Mutations in an antibody Fv against Helicobacter pylori jhp_0447

The target is the uncharacterized Helicobacter pylori protein jhp_0447: MPSDLEKPTIIYPCVWDYRVIMTTNDTSVLKELLETYQRPFKLELKNTSKNAKFYSFNVSMEVSNEAERNEIFQKISQLEVVAHAL

Starting Fv, with heavy (HC) and light (LC) chains each numbered sequentially: VH: EVQLVQSGAEVKKPGESLKISCKGSGYDFDRVIIGWVRQMPGKGLEWMGMIDFLEDDIRYSPSFQGQVTISADKSITTAYLQWSSLKASDTAMYYCARLDFGSGIHGFGPWGQGTLVTVSS VL: DIVMTQTPLSSPVTLGQPASISCRSSQSFPEEVAKKYFSWLQQRPGQPPRLLIYKVSNRFSGVPDRFSGSGAGTDFTLKISRVEAEDVGVYYCMQEFQGLATFGGGTKVEIK

This is the structural model for those sequences.
Amino acid sequence: MPSDLEKPTIIYPCVWDYRVIMTTNDTSVLKELLETYQRPFKLELKNTSKNAKFYSFNVSMEVSNEAERNEIFQKISQLEVVAHAL
Amino acid sequence: EVQLVQSGAEVKKPGESLKISCKGSGYDFDRVIIGWVRQMPGKGLEWMGMIDFLEDDIRYSPSFQGQVTISADKSITTAYLQWSSLKASDTAMYYCARLDFGSGIHGFGPWGQGTLVTVSS
Amino acid sequence: DIVMTQTPLSSPVTLGQPASISCRSSQSFPEEVAKKYFSWLQQRPGQPPRLLIYKVSNRFSGVPDRFSGSGAGTDFTLKISRVEAEDVGVYYCMQEFQGLATFGGGTKVEIK
Repeated sequence: MPSDLEKPTIIYPCVWDYRVIMTTNDTSVLKELLETYQRPFKLELKNTSKNAKFYSFNVSMEVSNEAERNEIFQKISQLEVVAHAL
Repeated sequence: EVQLVQSGAEVKKPGESLKISCKGSGYDFDRVIIGWVRQMPGKGLEWMGMIDFLEDDIRYSPSFQGQVTISADKSITTAYLQWSSLKASDTAMYYCARLDFGSGIHGFGPWGQGTLVTVSS
Repeated sequence: DIVMTQTPLSSPVTLGQPASISCRSSQSFPEEVAKKYFSWLQQRPGQPPRLLIYKVSNRFSGVPDRFSGSGAGTDFTLKISRVEAEDVGVYYCMQEFQGLATFGGGTKVEIK
């Protein structure tokens, strides 16, 4: 759960969690993208929809500032296998 | 054909609690995101937050963080918006809206009919 | 947070004439990102909002072809080629980014 802060100030660098909903359980394209940042990340399958049509992953990775956080989100979102990202 | 049905209008006093509902039907809720939107009288739309029914992932707008609680009951395909202590400034129309990430439509629709909440002494 | 600046605030239009509504985002979106997260809503008087345009330019089911959307980067446009009486209402641009949605301030379309 988020903290009680009304307007949280994010202190960078920090570990950020992205939610990535994919149409496949094959993580190779997502991993290849994340590896371009040359830093540790954690990629975890959190849930699978009924009939296994959608796979929800958590991506944890250090981000250096807001611009980088948003850039990573946009690059993840552009992947064809990504139905939705949060 | 798919509809979101919200609970009825509420008249409350400051300091009272309230939980309003948004019930969907006719689809798989485990690929659905429900968002909550406030519209104060005569004003525009304000995003409050959302819940992802696949993982119960809840995201709040910063202005509403700590002010409301979003939750769901998947067994009855219902999302909730809840206040522990209402303020007069909470007087507004509240809408829910659905995103189905399995539909190929990347937009929030349909919308519920709205729940008018009036908070006055 | 992303800010959506919508102009004009009010658009009085003669029946049958075009209307054009602009929405500017404080953050630039590549076309493929905008196609996942950018939409337009219509709110007729006394009604809930309804999805009008999704994926920047796709009309939602039941939306007449006089409505069209376009844009990328920071600038997005909704056009009504010939305004009809039922088009009266407030139009909002909307986008979602990392689970946070933002609306433009609204444009009231009215018949003069």

All complexes are computed models, and all binding outcomes are predicted rather than measured.

The first mutant combines HC D57I, LC P30D and LC Q98D. Initially, HC Asp57 forms a salt bridge with target Arg19, LC Pro30 grazes target Gln74 and Gln78, and LC Gln98 hydrogen-bonds to target Trp16 and Asn70. The combination is predicted to be detrimental to binding and is dropped. LC Asp30 bonds to target Gln74 and Gln78, and LC Asp98 pairs with target Arg69, but losing the bridge to target Arg19 may outweigh these gains.

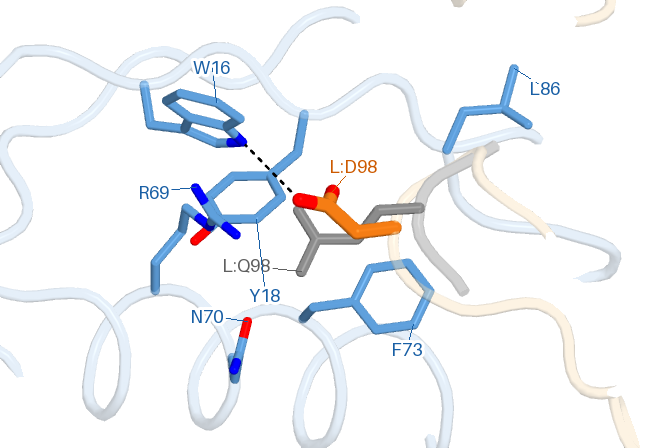
LC Q98D, with the old side chain gray, the new one orange, and target residues including Trp16, Arg69 and Asn70 blue. Throughout, dashed lines are the polar contacts of just the one model drawn; some don't hold up in repeat predictions, and the text doesn't count them.

HC G102L and LC V33N replace a glycine that skims target Phe54 and a valine resting on target Gln74 and Gln78. Set against the running best, still the starting Fv, the mutant is inferior in predicted binding. HC Leu102 adds little contact, and LC Asn33 trades its packing for a hydrogen bond to target Ser77. HC Phe101 also leaves target Phe54, so reduced packing is a plausible cause.

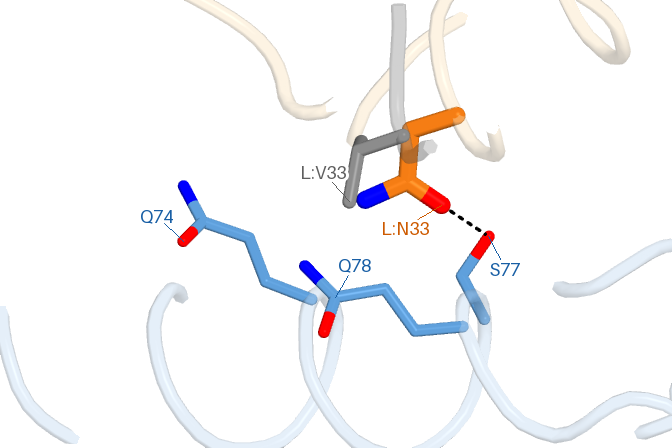
LC V33N beside target Gln74, Ser77 and Gln78.

HC D57E lengthens an acid paired with target Arg19, while LC F97L removes a ring lying against target Asn70, Phe73 and Gln74. Following these mutations, the Fv is expected to bind more weakly, and neither is kept. HC Glu57 preserves the salt bridge, but LC Leu97 reaches only target Phe73, suggesting that leucine covers too little of this helix.

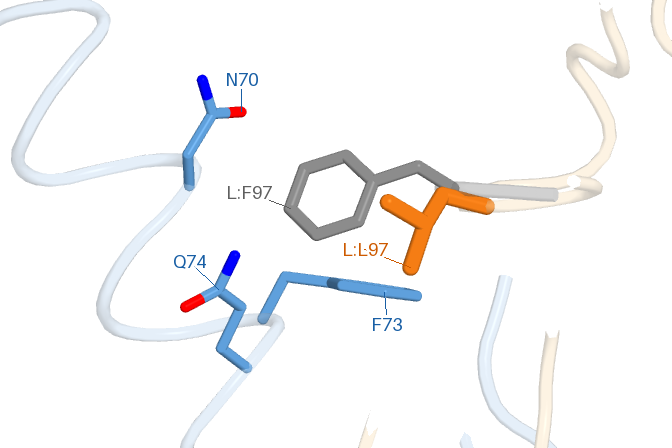
LC F97L beside target Asn70, Phe73 and Gln74.

LC V33Y and LC Q98M change the valine on target Gln74 and Gln78 and the glutamine bonded to target Trp16 and Asn70. For this mutant, predicted binding improves, and it becomes the running best. LC Tyr33 spans target Phe73, Gln74, Ser77 and Gln78, while LC Met98 lies against target Trp16, Tyr18, Arg69 and Phe73. Broader packing on this partly aromatic surface probably more than repays the lost hydrogen bonds.

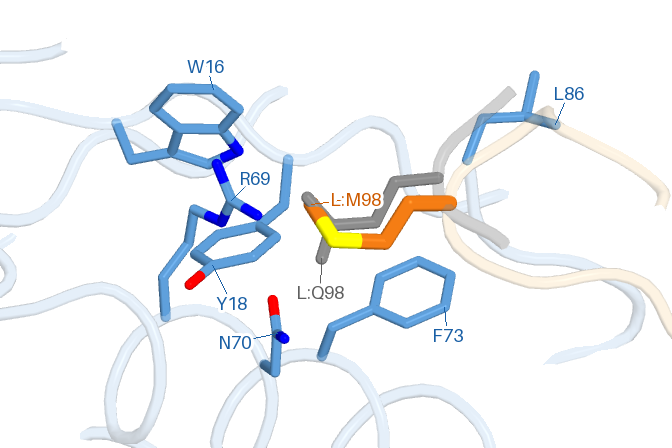
LC Q98M among target Trp16, Tyr18, Arg69, Asn70 and Phe73.

HC L54H replaces a leucine that touches target Ser49 and bonds through its backbone to target Asn47, and LC Y33I replaces the new tyrosine on the target helix. Adding them should make binding far weaker, so both are discarded. HC His54 merely brushes target Lys46, LC Ile33 misses target Phe73, and the Fv shifts, taking HC Asp30 off target Ser49 and Lys50. Either mutation could drive this disruption.

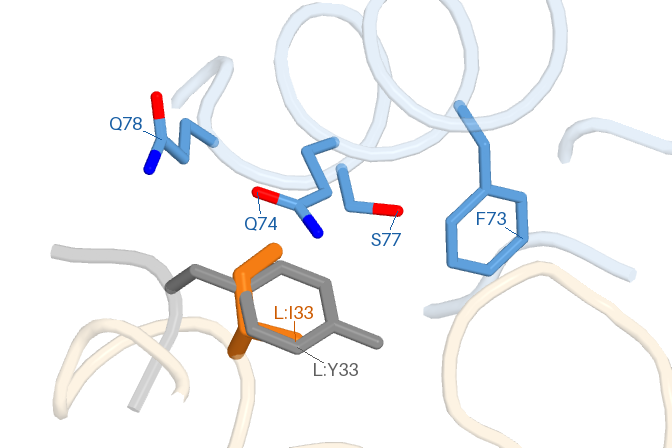
LC Y33I beside target Phe73, Gln74, Ser77 and Gln78.

HC G102D and LC P30D alter the glycine near target Phe54 and the proline near target Gln74 and Gln78. If they are introduced, binding is predicted to improve slightly, and both are carried forward. HC Asp102 forms a salt bridge with target Lys53, while LC Asp30 forms one with target Lys75 and hydrogen-bonds to both glutamines. Charge pairing probably helps, and the other mutations in the first mutant may have masked any benefit of LC P30D.

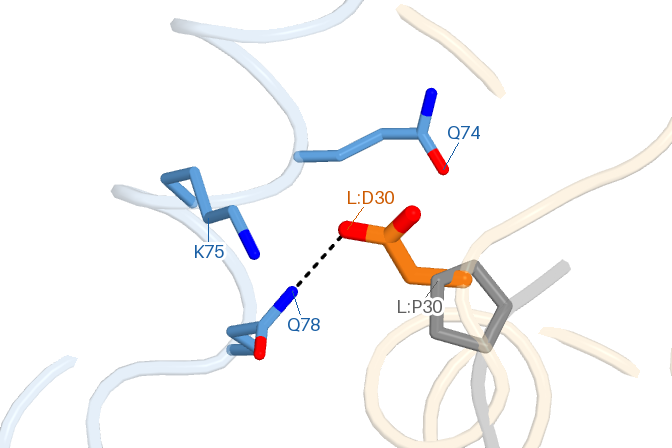
LC P30D beside target Gln74, Lys75 and Gln78.

HC E55D shortens an acid bonded to target Arg19, Asn47 and Ser56, and HC I58T changes a residue with no lasting target contact. Applied to the running best, the pair is predicted to be neutral for binding and is not kept. HC Asp55 makes the same polar bonds and HC Thr58 stays uninvolved, which likely explains the tie.

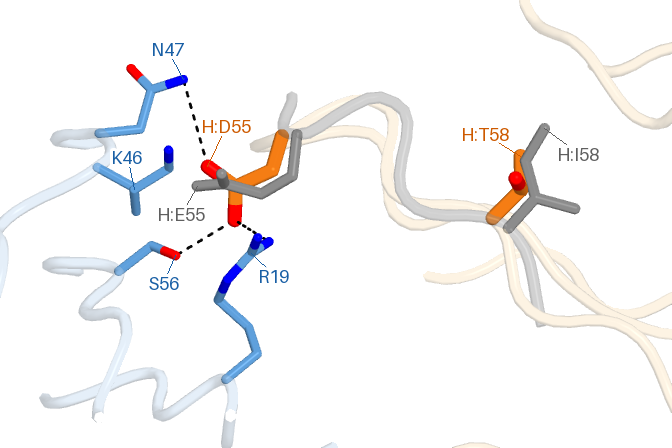
HC E55D and HC I58T with target Arg19, Asn47 and Ser56.

LC E96S and LC G99K affect residues that lightly touch target His84 and Leu86, respectively. Compared with the running best, this mutant is computed to be far inferior in binding and is rejected. It cannot be placed reliably on the target, so contacts offer no explanation, although added bulk and a more positive loop are possible causes.

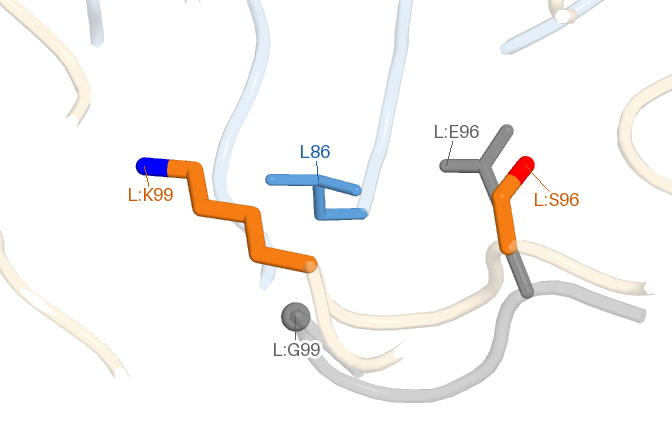
LC E96S and LC G99K with target Leu86, the previous binder superimposed on the new pose.

LC K36S removes a lysine that hydrogen-bonds to the target backbone at Ser77, Leu79 and Val82, and LC Y37H replaces a tyrosine held against target Ser77. After these mutations, the modelled Fv binds far more weakly, and the running best stands. Neither new residue keeps a stable contact, probably because both are too short to reach the end of the target helix and the following loop.

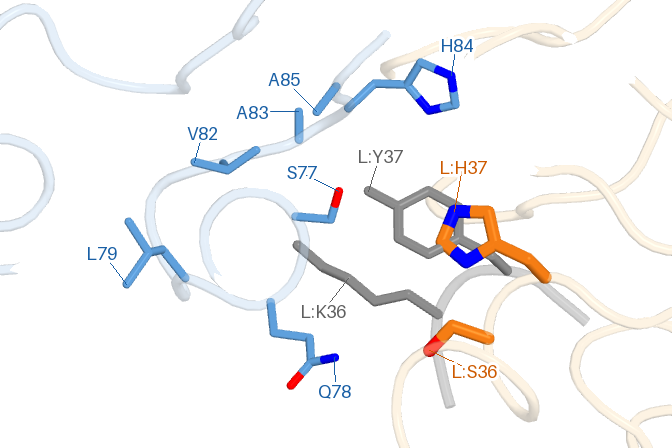
LC K36S and LC Y37H with target Ser77, Leu79 and Val82.

HC D100E, HC D102G and LC E32G change, respectively, an acid without persistent contacts, the partner of target Lys53, and a residue resting on target Gln78. Predicted binding persists essentially unchanged, and none is adopted. HC Glu100 remains unengaged, and both glycines only skim the target. The bridge from HC Asp102 thus appears dispensable, although new bonds elsewhere, such as HC Asp30 to target Asn51, may compensate.

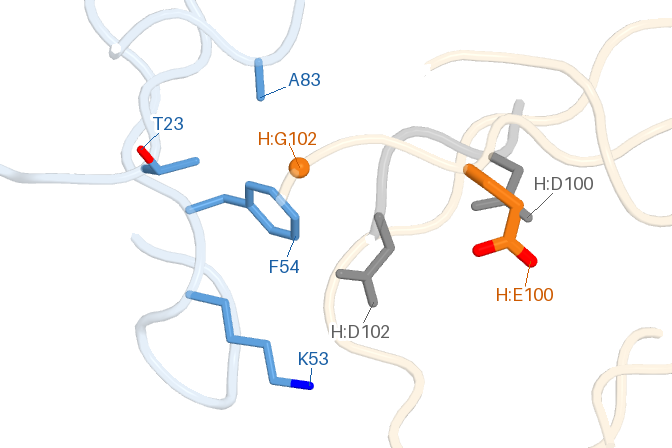
HC D100E and HC D102G with target Thr23, Lys53, Phe54 and Ala83.

HC E55D again shortens the acid at target Arg19, now with LC M98Q, which reverts the methionine on target Trp16, Arg69 and Phe73. Adding the pair should make no real difference to predicted binding, and the running best is retained. HC Asp55 keeps the polar bonds, while LC Gln98 touches target Phe73 and bonds to target Asn70. This tolerance hints that LC Tyr33 supplied much of the gain it shared with LC Met98.

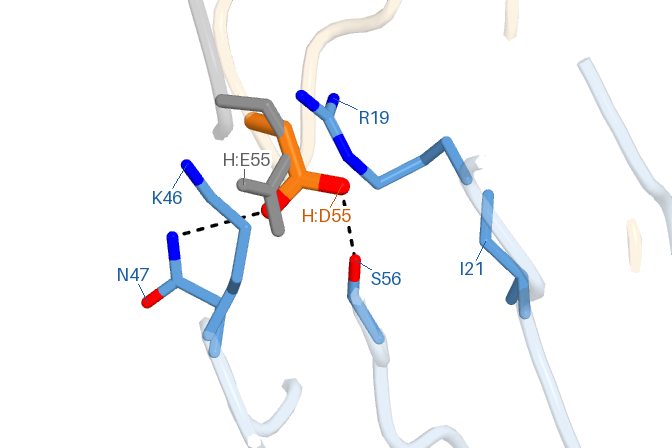
HC E55D beside target Arg19, Asn47 and Ser56.

HC F29D and HC F53P replace phenylalanines lacking stable target contacts, and LC E32A trims the glutamate on target Gln78. If all three are introduced, binding is expected to improve slightly, making this the running best. HC Asp29 hydrogen-bonds to target Ser49 and the backbone of target Lys50 and Asn51. HC Pro53 stays unengaged and LC Ala32 still touches target Gln78, so the new loop bonds are the likeliest cause, though no mutant isolates them.

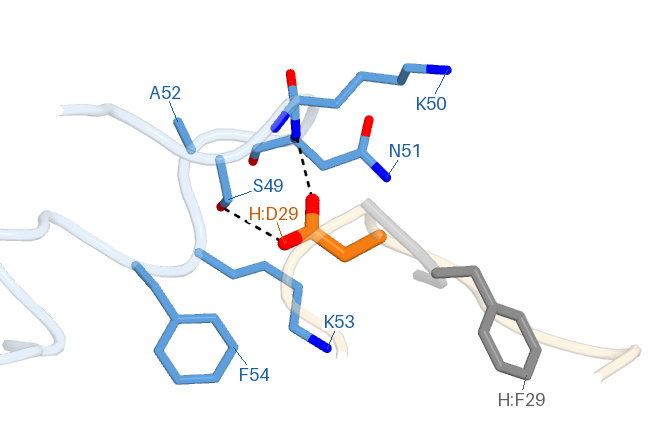
HC F29D with target Ser49 through Phe54, the previous binder superimposed on the new pose.

HC R31K changes an arginine lying on target Ile21 and Phe54, and HC E55D shortens the acid bonded to target Arg19, Asn47 and Ser56. Together they are predicted to be slightly beneficial for binding and are kept. Both new residues largely preserve the old contacts, and HC Leu54 regains its backbone bond to target Asn47. That bond also returns in the neutral HC E55D/I58T mutant, so the contacts do not clearly explain the gain.

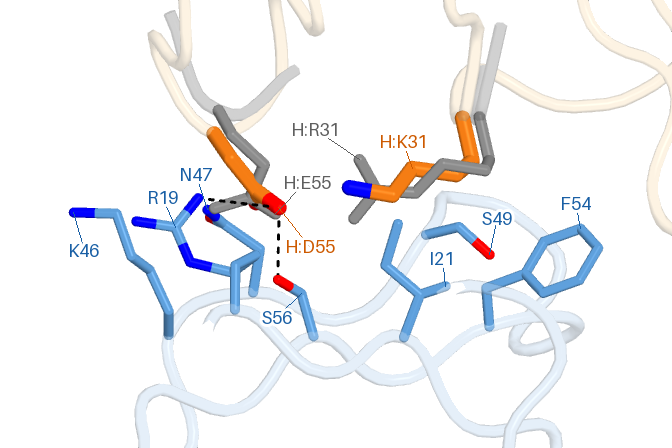
HC R31K and HC E55D with target Arg19, Ile21, Asn47, Phe54 and Ser56.

HC K31M replaces the lysine on target Ile21 and Phe54, and LC F97I the ring on target Asn70, Phe73 and Gln74. Set against the running best, the mutant shows inferior computed binding and is dropped. HC Met31 keeps both contacts, but LC Ile97 only grazes target Phe73. As with leucine here, losing the ring is the likely cost.

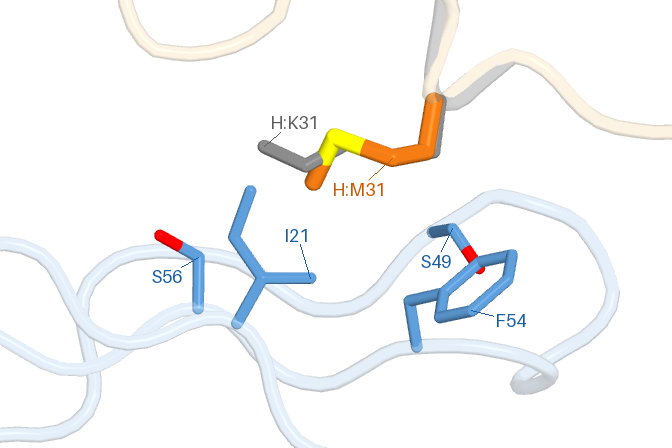
HC K31M beside target Ile21, Ser49, Phe54 and Ser56.

The overall best design carries HC F29D, R31K, F53P, E55D and G102D with LC P30D, E32A, V33Y and Q98M, and is predicted to bind far better than the starting Fv: VH: EVQLVQSGAEVKKPGESLKISCKGSGYDDDKVIIGWVRQMPGKGLEWMGMIDPLDDDIRYSPSFQGQVTISADKSITTAYLQWSSLKASDTAMYYCARLDFDSGIHGFGPWGQGTLVTVSS VL: DIVMTQTPLSSPVTLGQPASISCRSSQSFDEAYAKKYFSWLQQRPGQPPRLLIYKVSNRFSGVPDRFSGSGAGTDFTLKISRVEAEDVGVYYCMQEFMGLATFGGGTKVEIK

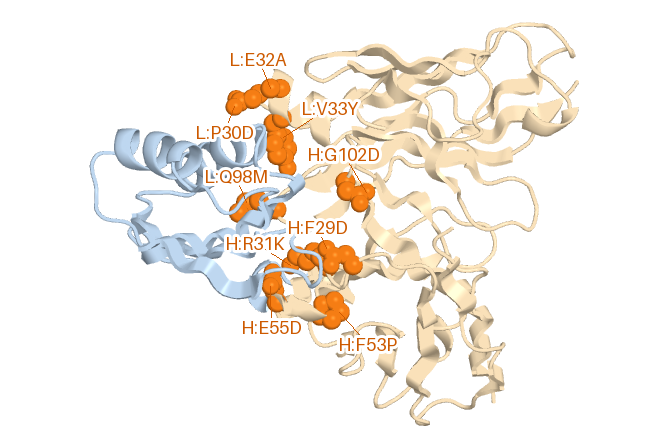
The final complex, with the target pale blue, the binder pale orange and the mutated side chains as orange spheres.

The predictions favor broad aromatic packing on the target helix around Phe73 and Gln74, supplied by LC Tyr33 and LC Phe97, with methionine or glutamine acceptable at LC 98. They also favor keeping the long side chains of LC Lys36 and LC Tyr37 near target Ser77, and HC Leu54 against target Asn47. Acids suit the target's basic and polar sites: HC 55 and 57 at target Arg19, HC 29 and less decisively HC 102 at the target loop from Ser49 to Lys53, and LC 30 at target Lys75. The models disfavor aliphatic replacements at LC 97, smaller residues at LC 33, 36 and 37, histidine at HC 54, loss of the acid at HC 57, and LC E96S with LC G99K. Because every mutant combines mutations, each preference for a single position remains an inference.